Substitutions in a minibinder against a putative Fis-like DNA-binding protein

The target was a putative Fis-like DNA-binding protein from Piscirickettsia, possibly a single domain of it. The binding site covered a helical surface and adjoining loops, and the binder was a 93-residue protein with three helices.

Target sequence: MSDETEKTLRHHVEDAVAKFLADSEGCHLTNLYEVILKEVEIPLIETALAFTAGNQSETARMLGINRGTLRKKIRQYSIE

Starting binder: SWIEEIEEEVMRAIIRMYIALGLIESKSISIRDRRKLIALAERYIKELESLLEELEKNPNDPRARKLAKFLERILKRFRKRFEKAEEELEKQQ

Folding the sequences together gives this model.
């Protein structure tokens, strides 16, 4: 019962985004969604590629996206 | 505990720093707003540096040492991106 406070990924992301929006008050932000997705997708793809030893077919299967999509993101983000 | 609180502060500050840098680098932001975001990113770097100093006060704690090593590495990467952003802004003025 006393351990009902749960610190989840969603909670930390919510707190960080809320504080960032407060900190950036007055800025006209037009691409926040794409920026946040990119910052999450890059480490996700890099980590998955490291886990599969660079096997893009296995990585795509792990991430639940087709291989063509994965290859496009790798090129777009300049992932090595 | 104190280490758990610092771990959470580090994580949240890192997230905020990634957002700020991503927006600065996107080039879709006005020069005025980019200047404000660069100033904000500098504050986040100083916040992370302060947290690193707190961790270094407890060199015998293995969790603090591990987090400090991680934070040193990510700060090095953040400083590189921040310095590049400052250089780019000066070229546009």
């Amino acid at each position: 019962m006393s351990d009902e406070t749960e610190k989840t990924l969603r909670h930390h992301v919510e707190d960080a985004v809320a504080k960032f929006l407060a900190d950036s008050e007055g800025c006209h932000l037009t691409n926040l969604y794409e920026v946040i997705l990119k910052e999450v997708e890059i480490p996700l793809i890099e980590t998955a590629l490291a886990f599969t030893a660079g096997n893009q077919s296995e990585t795509a299967r792990m991430l639940g996206i087709n291989r063509g999509t994965l290859r496009k993101k790798i090129r777009q983000y300049s992932i090595e | 505990s104190w280490i758990e609180e610092i771990e959470e502060e580090v994580m949240r500050a890192i997230i905020r720093m990634y957002i700020a840098l991503g927006l600065i680098e996107s080039k879709s932001i006005s020069i005025r707003d980019r200047r404000k975001l660069i100033a904000l990113a500098e504050r986040y770097i100083k916040e992370l540096e302060s947290l690193l100093e707190e961790l270094e006060k407890n060199p015998n704690d293995p969790r603090a040492r591990k987090l400090a090593k991680f934070l040193e590495r990510i700060l090095k990467r953040f400083r590189k991106r921040f310095e590049k952003a400052e250089e780019e802004l000066e070229k546009q003025q």

On the target, the site ran from the N-terminal region past His12, Ala16, Phe20 and Asp23, through the loop containing Cys27 and Leu29, to Val35 and Glu39. Every structure and every gain, loss or neutral effect described here was computed, not measured. Each candidate was made from the running best and compared with it.

The first candidate had histidine in place of binder Glu8, which lay against target His12, and phenylalanine in place of Arg16, which touched target Ala16, Lys19 and Phe20. The predicted effect was strongly negative. No reliable bound arrangement emerged, so the loss could not be traced to either substitution.

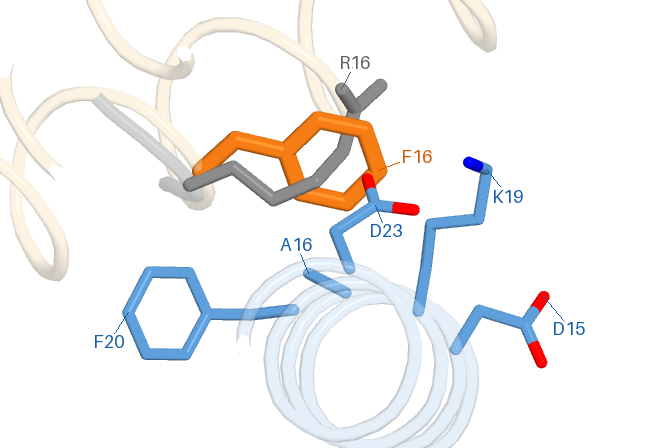
Phenylalanine in place of binder Arg16 near target Ala16, Lys19 and Phe20, with the old side chain gray, the new one orange and target residues blue. In every panel, a dashed line is a polar contact in that particular model; the discussion ignores those that don't recur across predictions.

Next came isoleucine in place of binder Glu4, which had no steady contact, and asparagine in place of Glu8, beside target His12. Predicted affinity rose, and this became the running best. Ile4 packed against target Glu4, Thr5 and Glu6, while Asn8 touched target Lys7 and His12. Binder Arg63 also formed a salt bridge with target Glu6. Removing negative charge near this acidic stretch and adding nonpolar contact may both have helped, though the substitutions were not tested separately.

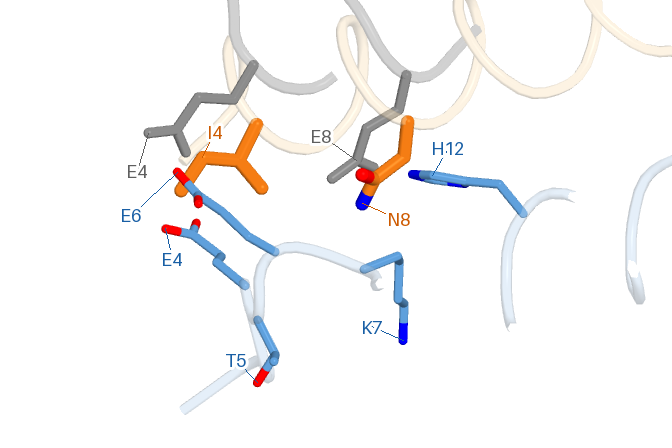
Isoleucine and asparagine in place of binder Glu4 and Glu8, near target Glu4, Thr5, Glu6, Lys7 and His12.

Methionine in place of binder Ile4, on the target's N-terminal stretch, was paired with histidine in place of Ala20, which grazed target Phe20. The modelled interaction became much weaker. The binder had no dependable placement, which left the cause unresolved.

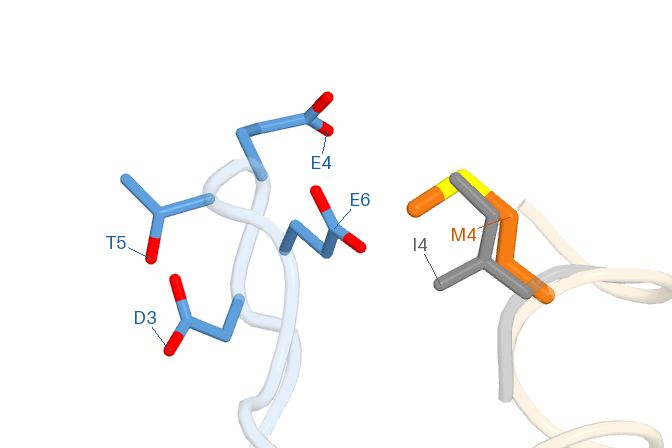
Methionine in place of binder Ile4, near target Glu4, Thr5 and Glu6.

Leucine in place of binder Tyr18 altered a residue only marginally in contact with target Glu39. Predicted affinity was essentially unchanged. Leucine made the same faint contact, suggesting that the ring and hydroxyl contributed little.

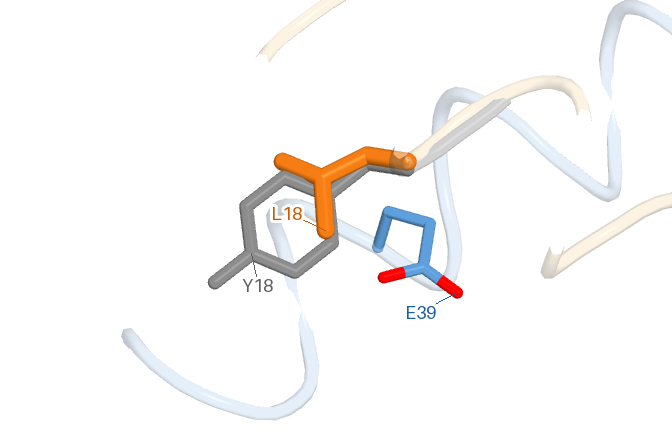
Leucine in place of binder Tyr18, near target Glu39.

Another candidate put arginine in place of binder Asn8, which touched target Lys7 and His12. This was expected to hurt. Arg8 kept only the His12 contact, and binder Ile4 lost target Glu4 and Glu6, although binder Arg12 gained a salt bridge with target Asp15. A long, positive side chain may have sat poorly beside Lys7.

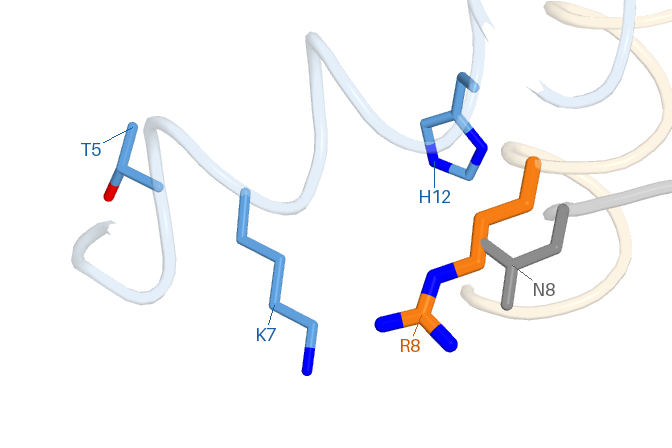
Arginine in place of binder Asn8, near target Thr5, Lys7 and His12.

Tyrosine was then put in place of both binder Ser28, hydrogen-bonded to target Asn31, and Leu37, packed against target Phe20 and Cys27. Predicted affinity fell sharply. Tyr28 lost the hydrogen bond and only brushed target Thr30. Tyr37 kept leucine's partners, but binder Arg16 and Leu40 came away from Phe20. Either ring could have disturbed the fit.

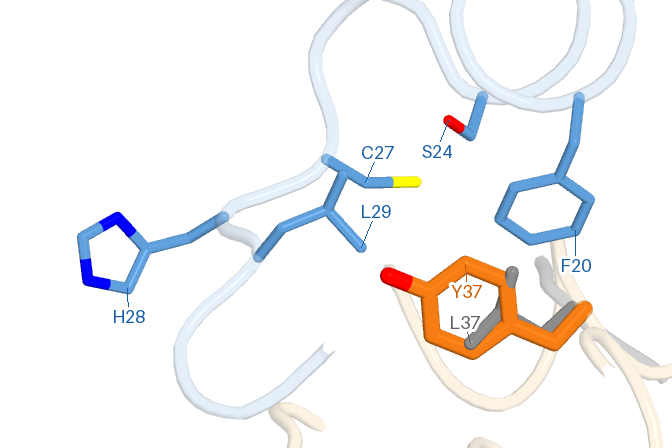
Tyrosine in place of binder Leu37, near target Phe20, Cys27 and Leu29.

Methionine in place of binder Leu23 changed a residue resting on target Phe20 and Val35. The modelled interaction became stronger, and the substitution was carried forward. Met23 also reached target Leu29 and Leu32, and binder Ile19 gained target Val17. Hydrogen bonds to target Asn31 gave way to one between binder Ser28 and target Thr30. The longer, flexible side chain probably filled this hydrophobic patch more completely.

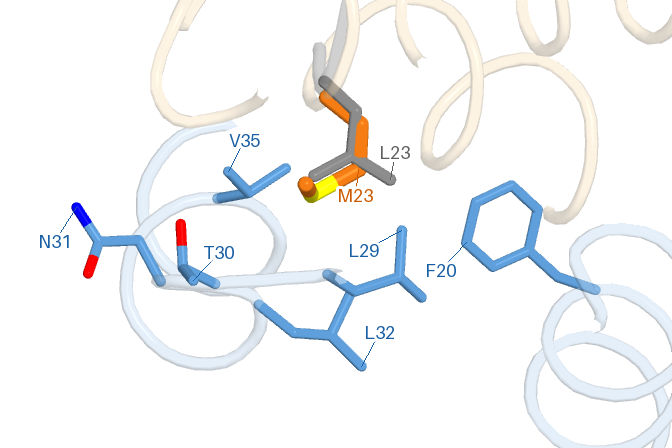
Methionine in place of binder Leu23, among target Phe20, Leu29, Leu32 and Val35.

The following candidate had tyrosine in place of binder Leu40, which packed against target Phe20 and Asp23. Its predicted effect was negative. Tyr40 hydrogen-bonded to the Asp23 backbone but left Phe20, while binder Met23 lost target Leu29 and binder Leu37 lost target Cys27. The new bond apparently did not repay the lost packing.

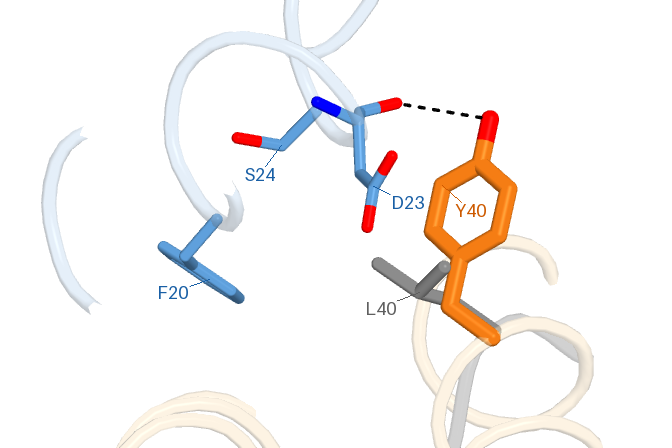
Tyrosine in place of binder Leu40, near target Phe20, Asp23 and Ser24.

Histidine was introduced in place of both binder Glu5, close to the similarly charged target Glu4, and Tyr44, hydrogen-bonded to target Asp23. Predicted affinity fell. His5 touched target Met1 and Glu4 without that repulsion, but His44 scarcely reached Asp23. Losing the hydrogen bond was a plausible cause, although the pair did not isolate it.

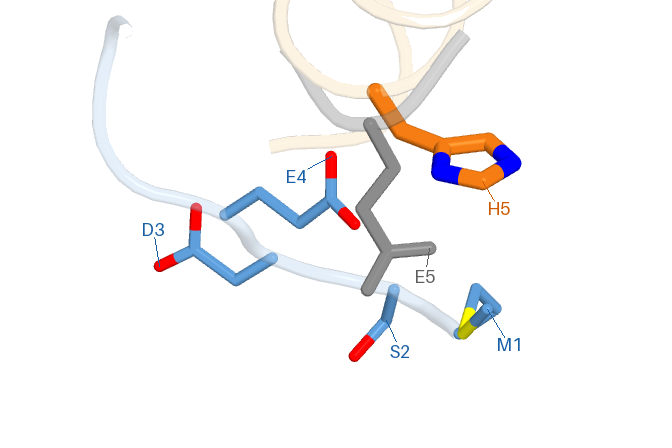
Histidine in place of binder Glu5, near target Met1 and Glu4.

Leucine in place of binder Ser26, which skimmed target Val35, accompanied tyrosine in place of Arg81, the salt-bridge partner of target Glu39. The modelled interaction weakened. Leu26 packed against target Asn31 and Val35, whereas Tyr81 had no steady contact. The missing charge pair may have outweighed the added packing.

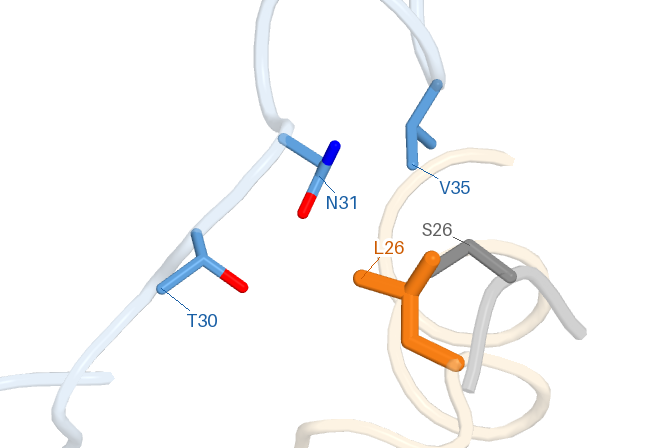
Leucine in place of binder Ser26, near target Asn31 and Val35.

Glutamate in place of binder Gln92 changed a position without steady target contact. The predicted effect was neutral. Glu92 also stayed clear of the target, presumably too far away for its charge to matter.

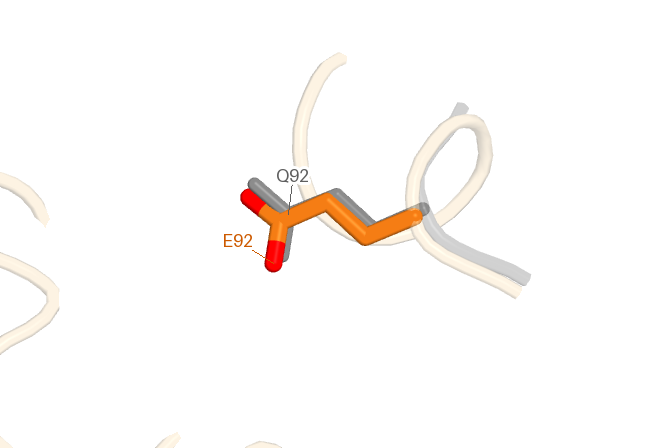
Glutamate in place of binder Gln92, with no target residue close enough to be drawn.

A further candidate combined glutamine in place of binder Glu7, near the negative charge of target Glu6, with tyrosine in place of Leu37, on target Phe20 and Cys27. This was expected to hurt considerably. Gln7 made no steady contact. Tyr37 added target Ser24, but binder Ile19 lost target Val17 and binder Ala20 lost target Phe20. Tyr37 had now appeared in both this large loss and an earlier one, suggesting that its bulk displaced the binder, though it was never tested alone.

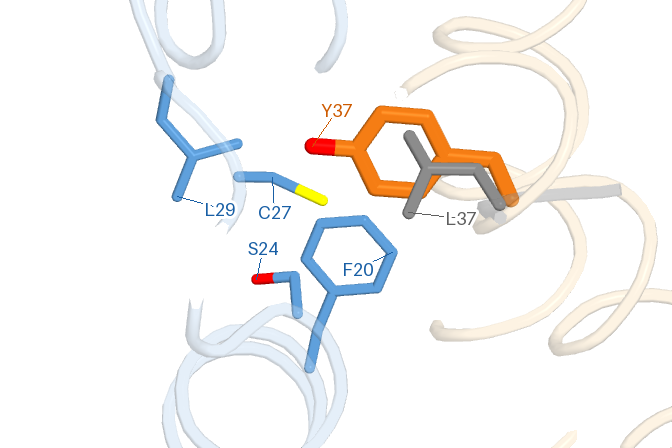
Tyrosine in place of binder Leu37, near target Phe20, Ser24 and Cys27.

Glutamine in place of binder Arg81 was tested by itself, at the salt bridge with target Glu39. Predicted affinity dropped. Like tyrosine before it, the shorter, uncharged glutamine made no steady contact, supporting the inference that the charge pair helped hold this edge of the interface.

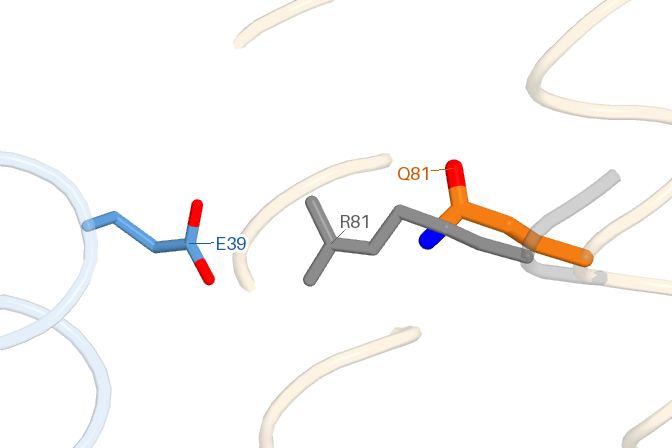
Glutamine in place of binder Arg81, near target Glu39.

Glycine in place of binder Arg12 removed a side chain that only brushed target His12, Asp15 and Ala16. The predicted effect was positive, making this the running best. Gly12 itself made little contact, while binder Leu40 gained target Ser24 and binder Ile15 lost target Val13. Removing bulk may have let the helices settle differently, but the contacts did not clearly explain the gain.

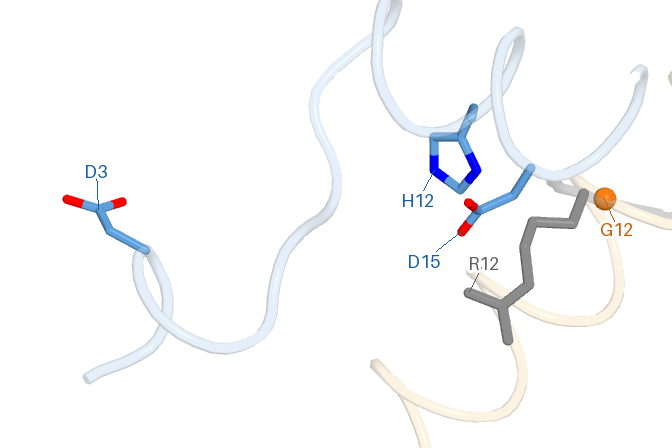
Glycine in place of binder Arg12, near target His12 and Asp15.

Tryptophan in place of binder Tyr18 revisited the faint contact with target Glu39. The modelled interaction got weaker. Trp18 gained no partner, and binder Met23 lost target Phe20. Since leucine had been tolerated here, the larger ring may have shifted the neighboring packing.

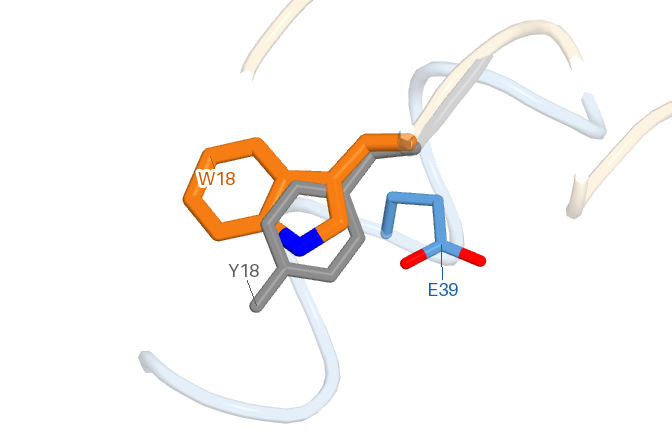
Tryptophan in place of binder Tyr18, near target Glu39.

Serine in place of binder Gly22, lightly touching target Val35 and Glu39, was combined with leucine in place of Tyr44, hydrogen-bonded to target Asp23. Predicted affinity fell steeply. Ser22 hydrogen-bonded to Glu39, but Leu44 lost steady contact, and binder Ile19 and Met23 left target Val17 and Phe20, respectively. Loss of the tyrosine's bond, crowding at position 22, or both could have been responsible.

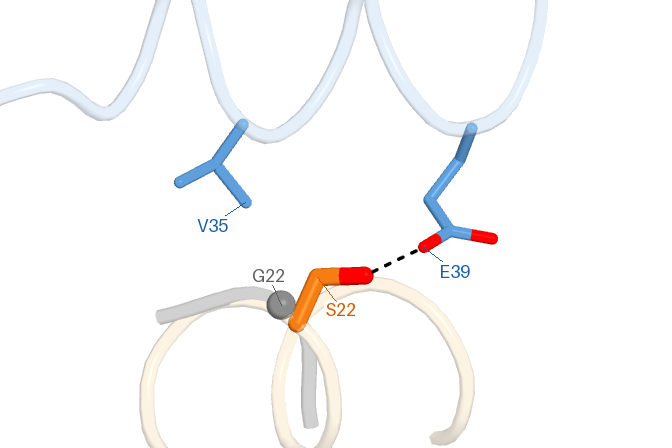
Serine in place of binder Gly22, near target Val35 and Glu39.

Tyrosine in place of binder Ile15 changed a residue lying against target His12 and Ala16. The predicted effect was negative. Tyr15 kept the same partners, while binder Leu40 lost target Ser24. The ring may have been too bulky for this close approach, though the contacts offered little explanation.

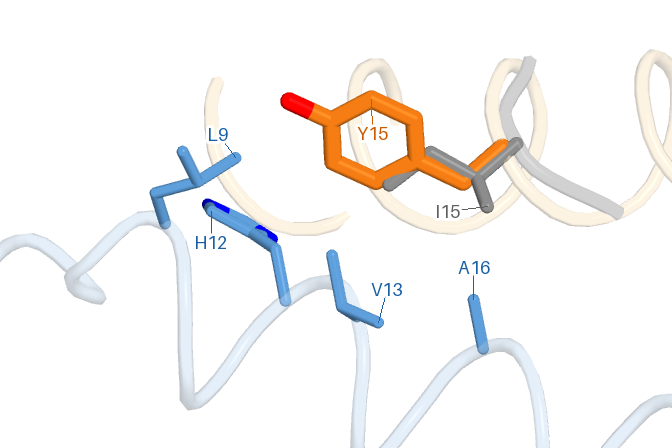
Tyrosine in place of binder Ile15, near target His12, Val13 and Ala16.

The overall best design carried Ile4, Asn8, Gly12 and Met23. Its predicted affinity was far higher than that of the starting binder, and its interface was modelled with confidence.

Final binder: SWIIEIENEVMGAIIRMYIALGMIESKSISIRDRRKLIALAERYIKELESLLEELEKNPNDPRARKLAKFLERILKRFRKRFEKAEEELEKQQ

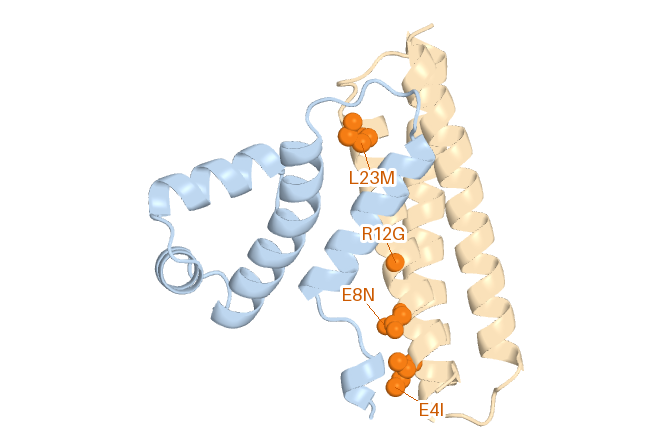
The final complex, with the target pale blue, the binder pale orange and side chains that differ from the start as orange spheres.

Taken together, the predictions favored nonaromatic, hydrophobic side chains at the center of the interface. Binder Ile19, Met23, Leu37 and Leu40 surrounded target Phe20, with methionine reaching on to Leu29, Leu32 and Val35, and binder Ile15 covered target His12 and Ala16. Toward the target's N-terminus, the preferred combination was isoleucine at binder position 4 with small, neutral asparagine at 8, and glycine was favored over arginine at 12.

At the edges, the predictions favored binder Arg81 opposite target Glu39 and, on less direct evidence, a hydrogen-bonding tyrosine at 44 opposite target Asp23 and serine at 28 beside the target loop. Leucine at 18 and glutamate at 92 were tolerated. The computed results argued against an uncharged residue at 81, arginine at 8, tryptophan at 18, and tyrosine at 15, 40 and probably 37.